Q: A proline stands out on the target, the second of a pair in a loop just past a strand, with the binder's first and third helices both lying against it. The target is a DUF6152 family protein from Sphingomonas: MKRFLALSIVAASLATSGTTQAHHSFAMFDRTKEIQLKDAVVAKWEWTNPHIWLFVIVPPGKKGAGKYSIEGGSTGLLRRQGWDKNALKEGDKVTVYYSPLKNGEQGGSLLAVVFPNGRTLGARLDQLRSSE

The starting design is a 93-residue minibinder: SEEEDEMIAKLFKKLLKYAKKIVKLLKEGKLSVKEALKVLKLMYKYVIKELKEEGKFSDKEIKEMAKIVIRYLAAFIFWDEGSFSDIDEIFKE

The two are predicted to dock like this:
């Protein structure tokens, strides 16, 4: 891939970052798919009702560079799954798994977070399907 | 190129620790948005200096790489997209 093409993709991803803030509908997510953000940096962890929000940046120069707005369930639901308001903080380096938006925008529905030490919160898509 | 992507990622990672401090100071009311933008401008000059010292990139490439690093640091600091057009003013000097 040409150098300028990669830089253009990065710039375009950053420019469109604001549009993912509006998605709330269960039908907007493709829950049959899982996307991995391997080098994500937490920008915000919003512990709110009716949905928590995970905002991450995949750094420039990395695959999938850009801003991602990832919606989760209620605080009560996530607390029962082992999350809390202090689970993540700004600057945390994590791997994020999420189900994408059907419209292709950067964001989706939270599945799991893996910390550098291997600790995991949430469940990968295959774990959810196998527990059915 | 792969070399450019590696340098961009390296510089972002190196400066992220300072971006975290800027966020803390903004939240504590110890730093204004205007002051944070001035610090980002200093970071822009620093990135340009570092890339020039590598000796591998043209002046045009260096500016483009530095702008990418700074835009991502600004996105981390200000997440709220309302200030992105103000970031471009940093680069005019």
């Amino acid at each position: 891939m040409k150098r300028f093409l990669a830089l253009s993709i990065v710039a375009a991803s950053l420019a469109t970052s604001g549009t993912t803030q509006a998605h709330h509908s269960f039908a907007m997510f493709d829950r049959t798919k899982e996307i991995q953000l391997k080098d994500a940096v937490v920008a915000k962890w919003e512990w709110t009702n009716p949905h928590i929000w995970l905002f991450v940046i995949v750094p420039p120069g990395k695959k999938g560079a850009g801003k991602y707005s990832i919606e989760g369930g209620s605080t009560g639901l996530l607390r029962r799954q082992g999350w809390d308001k202090n689970a993540l903080k700004e600057g945390d380096k994590v791997t994020v798994y999420y189900s994408p938006l059907k419209n292709g925008e950067q964001g989706g529905s939270l599945l799991a977070v893996v910390f550098p030490n291997g600790r995991t919160l949430g469940a990968r898509l295959d774990q959810l399907r196998s527990s059915e | 190129s792969e070399e450019e992507d590696e340098m961009i990622a390296k510089l972002f990672k190196k400066l992220l620790k300072y971006a975290k401090k800027i966020v803390k100071l903004l939240k504590e009311g110890k730093l204004s948005v205007k002051e944070a933008l001035k610090v980002l401008k200093l970071m822009y000059k620093y990135v340009i200096k570092e890339l020039k010292e590598e000796g591998k990139f043209s002046d045009k490439e260096i500016k483009e790489m530095a702008k990418i690093v700074i835009r991502y640091l600004a996105a981390f600091i200000f997440w709220d997209e309302g200030s992105f057009s103000d970031i471009d003013e940093i680069f005019k000097e």

How do they meet?

A: That proline is target P60, and binder I8, F12, I68 and Y72 gather around it. Binder L16, F76 and W79 lie against the neighboring strands, while binder E4 and E61 pair with target R3, and binder K27 with target E90. All structures and binding outcomes here come from computational prediction, with nothing measured.

Q: With that as the baseline, what do the binder substitutions D5S, F12Y and W79D do?

A: Predicted affinity is far lower, and the binder has no reliable placement. In the baseline, D5 touches target G61, F12 covers target P59 and P60, and W79 reaches from a loop across target strand residues including A43, F55 and I57. A small, charged aspartate cannot cover that surface, a plausible cause, though the substitutions are not separated.

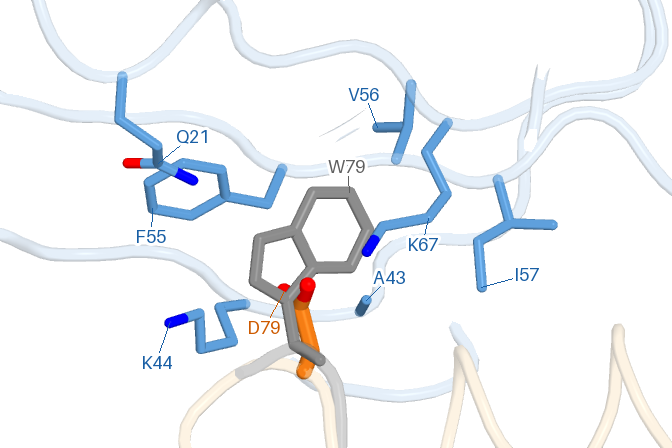
W79D near target A43, F55, I57 and K67, with the old side chain gray, the new one orange and target residues blue. Each close-up shows one of several predicted models, with close polar atoms joined by dashes; the text counts only contacts that most of the models share.

Q: What about S1K, E61D and E81K?

A: The predicted effect is strongly negative, leaving the binding mode uncertain. Originally S1 grazes target R3, E61 in helix 3 forms a salt bridge with it, and E81 has no lasting partner. Aspartate may fall short of that arginine, and a lysine at position 1 may repel it.

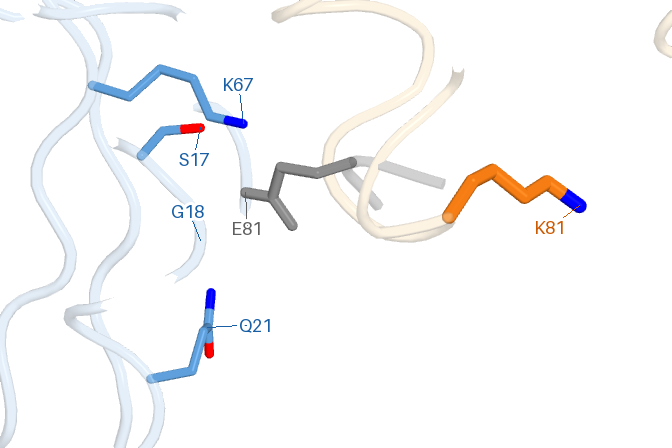
E81K beside target S17, G18, Q21 and K67.

Q: And S1D, E61Y and R71M?

A: This design has much lower predicted affinity and no dependable pose. Tyrosine lacks the charge that E61 offers target R3, and methionine replaces an arginine resting against target L14. Any attraction between the new aspartate and target R3 apparently fails to compensate.

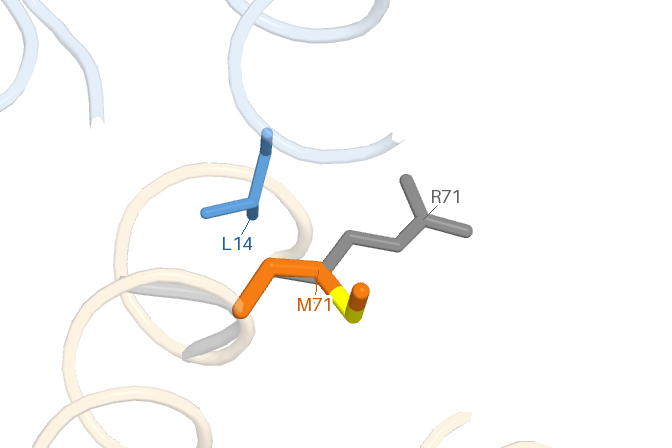
R71M beside target L14.

Q: How do E4Q, K27R and I68R fare?

A: Predicted affinity drops sharply, and the new contacts cannot be trusted. E4Q gives up a charge paired with target R3, whereas K27R keeps the charge facing target E90. I68 sits against target L7 and P60, a nonpolar setting that probably suits arginine poorly.

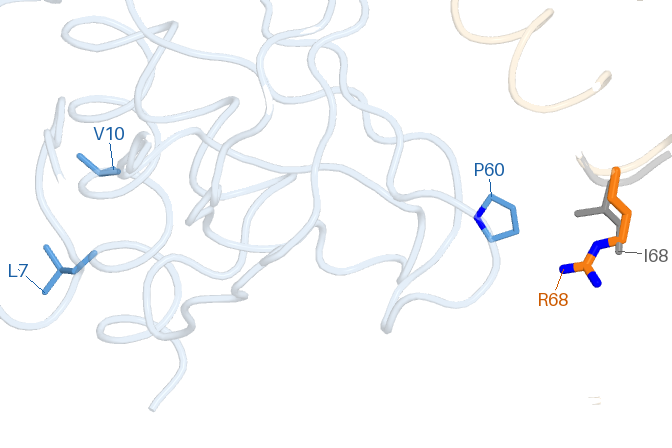
I68R with target L7, V10 and P60.

Q: What does A9S do alone?

A: Predicted affinity is higher, so this becomes the baseline. Alanine and serine at this helix 1 position both just brush target P60 and K62, and elsewhere binder R71 loosens from target L14. Serine adds a hydroxyl, but the contacts do not explain the gain.

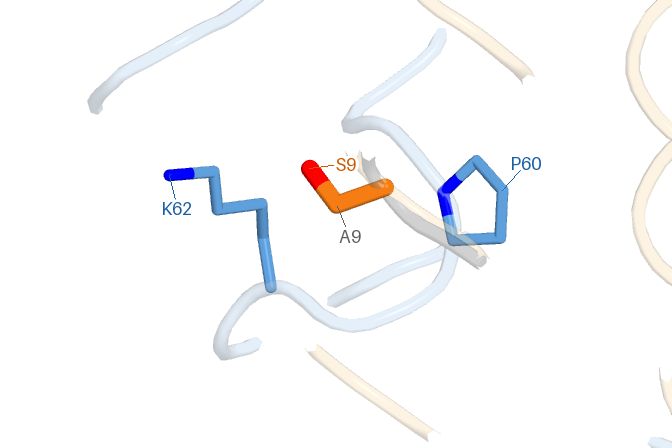
A9S next to target P60 and K62.

Q: What follows from E81Y?

A: A large negative predicted effect. Neither glutamate nor tyrosine at this loop position holds a contact with the target, yet the binder shifts: V23 leaves target E90, A75 leaves target K67, and W79 leaves target V56. The harm seems indirect, perhaps through the loop that carries W79.

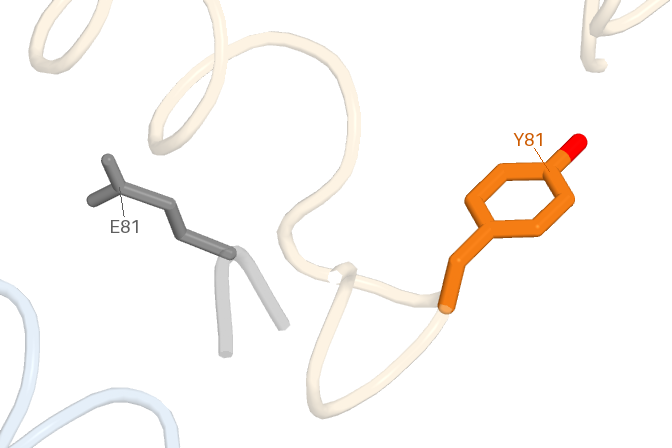
E81Y, with no target residue near enough to be drawn.

Q: What about K24R with W79I?

A: Predicted affinity is far lower, with no settled pose. K24 has no regular partner, while the baseline's W79 spreads over the target strands and makes a backbone hydrogen bond to target K67. Isoleucine is hydrophobic but lacks the broad, flat ring, which makes W79I the likelier cause.

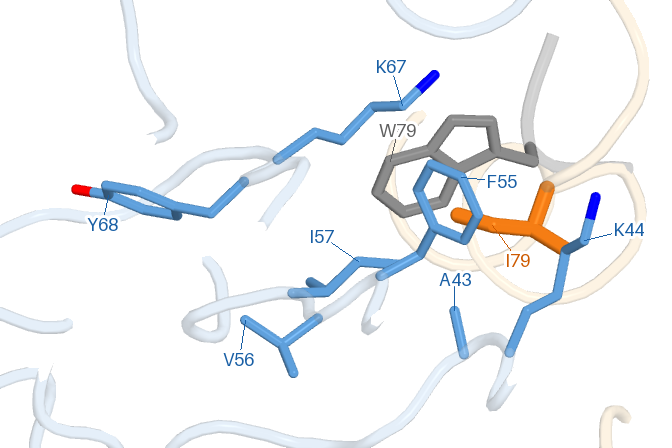
W79I against target A43, K44, F55, I57 and K67.

Q: And I68T by itself?

A: The predicted effect is strongly negative. Threonine still touches target P60, as isoleucine does, but the binder moves on the target. Both side chains branch near the backbone, so the extra bulk and nonpolar surface of isoleucine probably help seat helix 3.

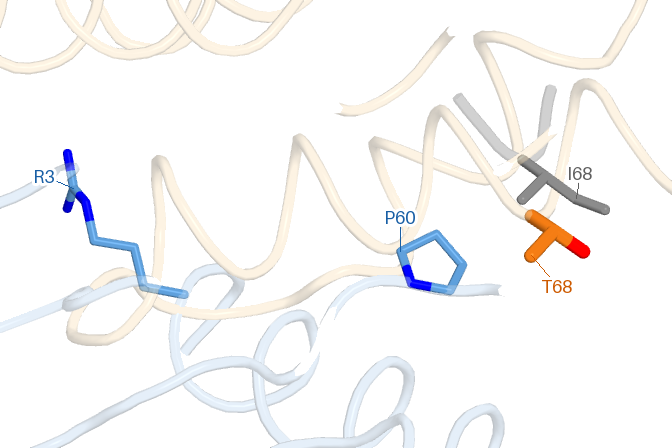
I68T with target R3 and P60.

Q: How does a design with D5G, L16A and F76H compare?

A: Its predicted affinity is much lower, and its placement is unresolved. In the baseline, D5 meets target G61, L16 meets target V41, and F76 covers target V41, A43, I57, E90 and G91. Alanine and the more polar histidine would thin the hydrophobic cover around target V41, while glycine may loosen helix 1. Any of these could contribute.

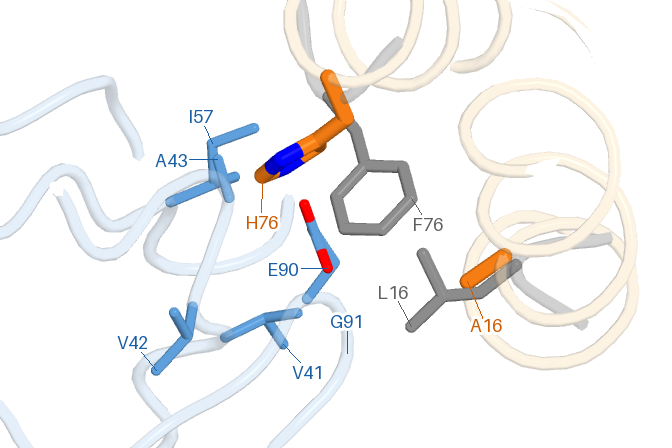
F76H and L16A near target V41, A43, I57, E90 and G91.

Q: What happens with D5N and F12T?

A: Predicted affinity falls steeply, and no clear complex emerges. Asparagine keeps roughly the shape that D5 presents to target G61. Threonine, however, removes the ring lying against target P59 and P60. Aromatic faces stack well on prolines, so F12T is the stronger suspect.

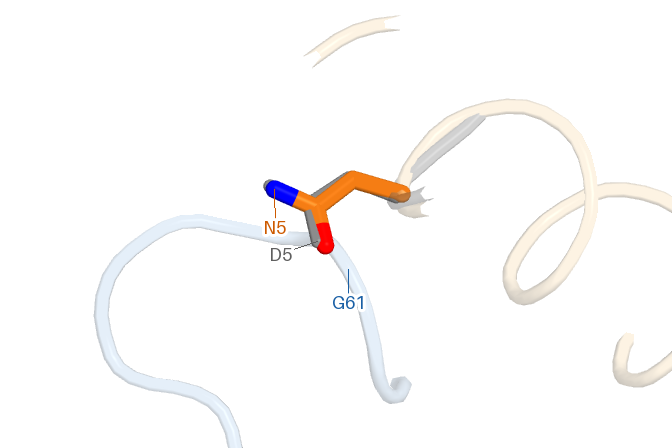
D5N beside target G61.

Q: And L16E with I68L?

A: The predicted effect is large and negative, with the pose left in doubt. Glutamate puts a charge where L16 meets the nonpolar target V41, which is likely costly. Leucine keeps position 68 hydrophobic but changes the shape offered to target P60, so it may share the blame.

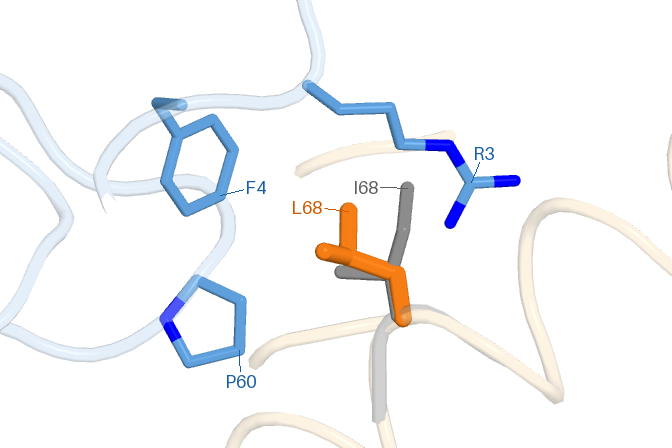
I68L with target R3, F4 and P60.

Q: What about D5N, K24R and D88E together?

A: The predicted effect is positive, and all three join A9S in the baseline. N5 touches target G61 just as D5 does, while positions 24 and 88, the latter in helix 4, have no stable target contact before or after. The contacts leave the gain unexplained. Still, D5N and K24R are tolerated here, which points further toward F12T and W79I in the earlier losses.

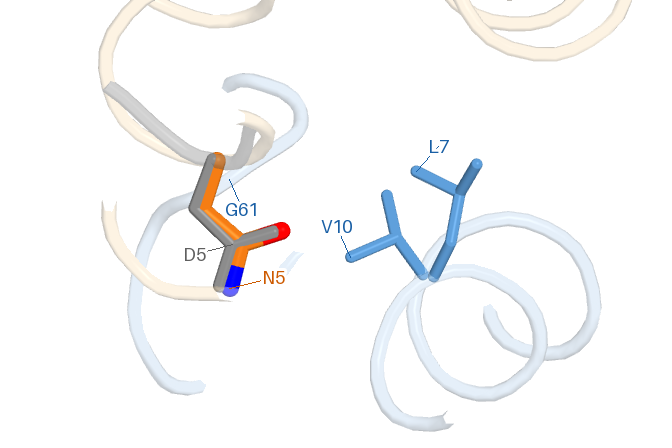
D5N near target L7, V10 and G61.

Q: What do R71Q and Y72V do?

A: Predicted affinity is far below the new baseline's, and the binder cannot be placed with confidence. R71 only skims target L14 by now, but Y72 extends from helix 3 to target L14, I57, P59, P60, A65 and G66. Valine is probably too short to span helix, strand and loop that way.

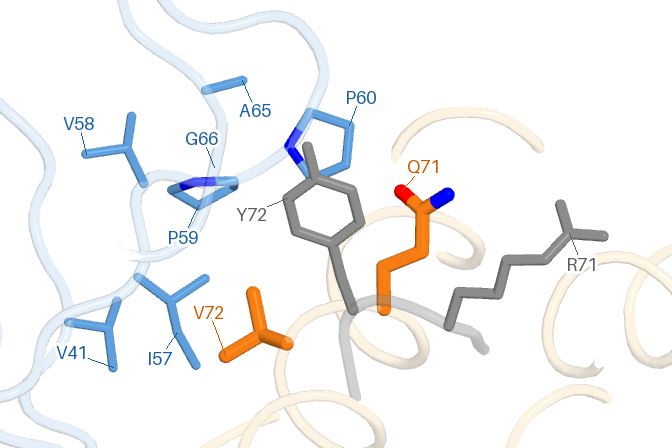
Y72V and R71Q with target I57, P59, P60, A65 and G66.

Q: How about L16E and W79Q?

A: The pair has a strongly negative predicted effect and gives no trustworthy pose. L16 normally shields target V41, and W79 shields the patch around target F55 and I57. Both replacements are polar and flexible, and presumably gain much less from lying against those strands.

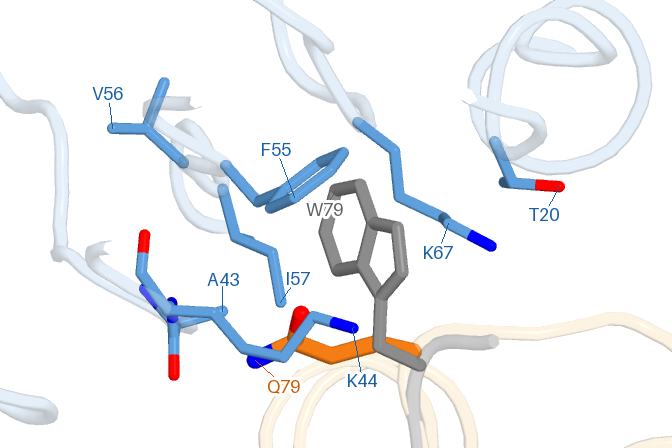
W79Q near target A43, K44, F55, I57 and K67.

Q: And V23N, Y72I and W79R?

A: Predicted affinity is much lower, with no definite binding mode. The baseline's V23 leans on target E90, Y72 sits by the target's proline loop, and W79 covers its strands. Losing both aromatics is the likely problem, and arginine would also bring positive charge near target K44 and K67.

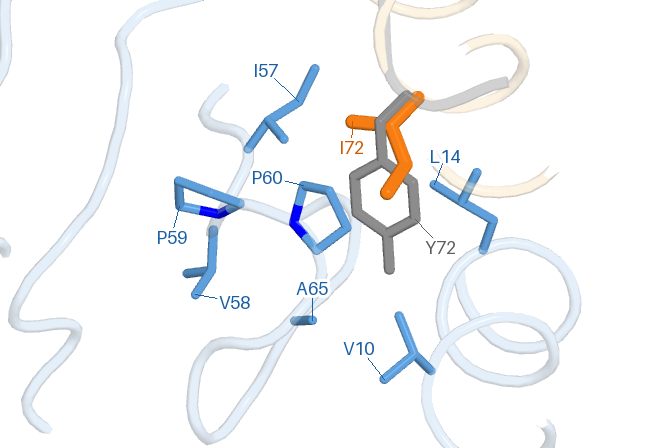
Y72I among target V10, L14, I57, P59 and P60.

Q: What comes of E4G, L16V and R71K?

A: A steep fall in predicted affinity, and an uncertain pose. In this baseline E4 has no persistent target contact and R71 hardly reaches target L14, leaving L16 against target V41 as the firm contact at stake. Valine may not reach as far, and both valine and glycine are poorer helix formers than the residues they replace.

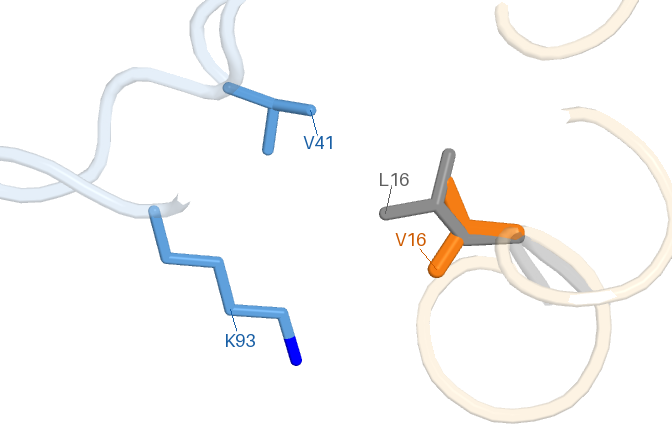
L16V beside target V41 and K93.

Q: What about K20V and S85E?

A: Predicted affinity is higher, and both enter the baseline. K20 lies against target G91, whereas V20 lies against target E90, and binder R24 gains a salt bridge to that glutamate. Removing the lysine may let the arginine, a helical turn away, engage it. Position 85 in helix 4 makes no sustained contact either way, although a contribution from S85E cannot be excluded.

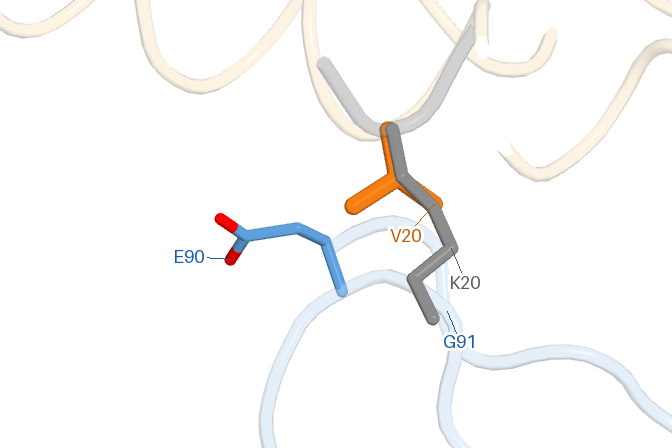
K20V with target E90 and G91.

Q: And E2D with D80S?

A: Predicted affinity is lower, so the baseline stands. Position 2 has no consistent target contact with either side chain. D80, next to W79 in the binder's loop, lightly touches target K67, and serine loses that touch. A weak charge attraction may go with it, but the evidence is thin.

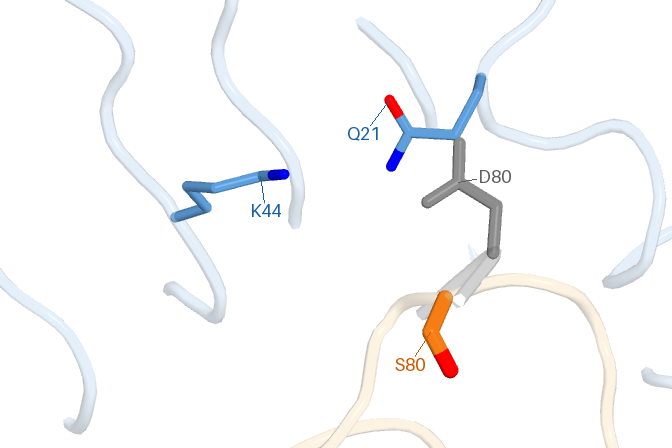
D80S near target Q21 and K44.

Q: Which design is best overall?

A: The one carrying D5N, A9S, K20V, K24R, S85E and D88E. Its predicted affinity is far higher than the starting design's, and its interface is modelled with confidence. Its sequence is: SEEENEMISKLFKKLLKYAVKIVRLLKEGKLSVKEALKVLKLMYKYVIKELKEEGKFSDKEIKEMAKIVIRYLAAFIFWDEGSFEDIEEIFKE

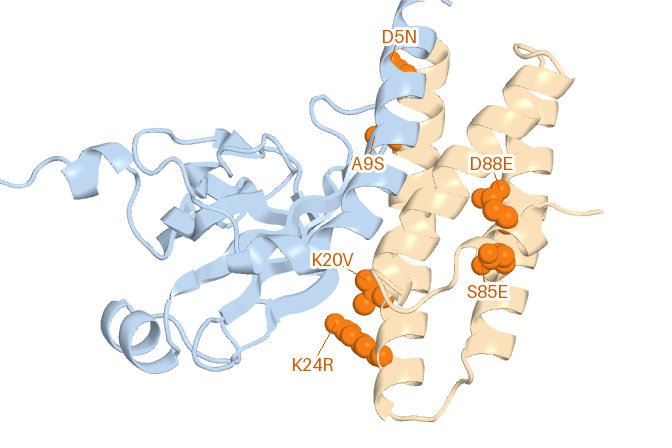
The final complex, with the target pale blue, the binder pale orange and side chains that differ from the start as orange spheres.

Q: What does this target want from a binder?

A: The predictions favor a broad aromatic and hydrophobic face. Binder W79 and F76 cover the strands around target A43 and I57, Y72 and F12 meet target P59 and P60, I8 and I68 flank target P60, and L16 covers target V41. Among these positions only 68 is changed alone, so the case for the rest comes from contacts and combined substitutions. At the rim, the favored design surrounds target E90 with small nonpolar V20 and V23 and positively charged R24 and K27, and sets small polar N5 and S9 by the proline loop.

The predictions disfavor designs that shrink the aromatics, shorten or charge position 16, or make position 68 polar. They also argue for keeping binder E61, D80 and E81, the last of which matters without a steady contact of its own. Every predicted gain comes from the edge of the interface or beyond, with the hydrophobic center left intact.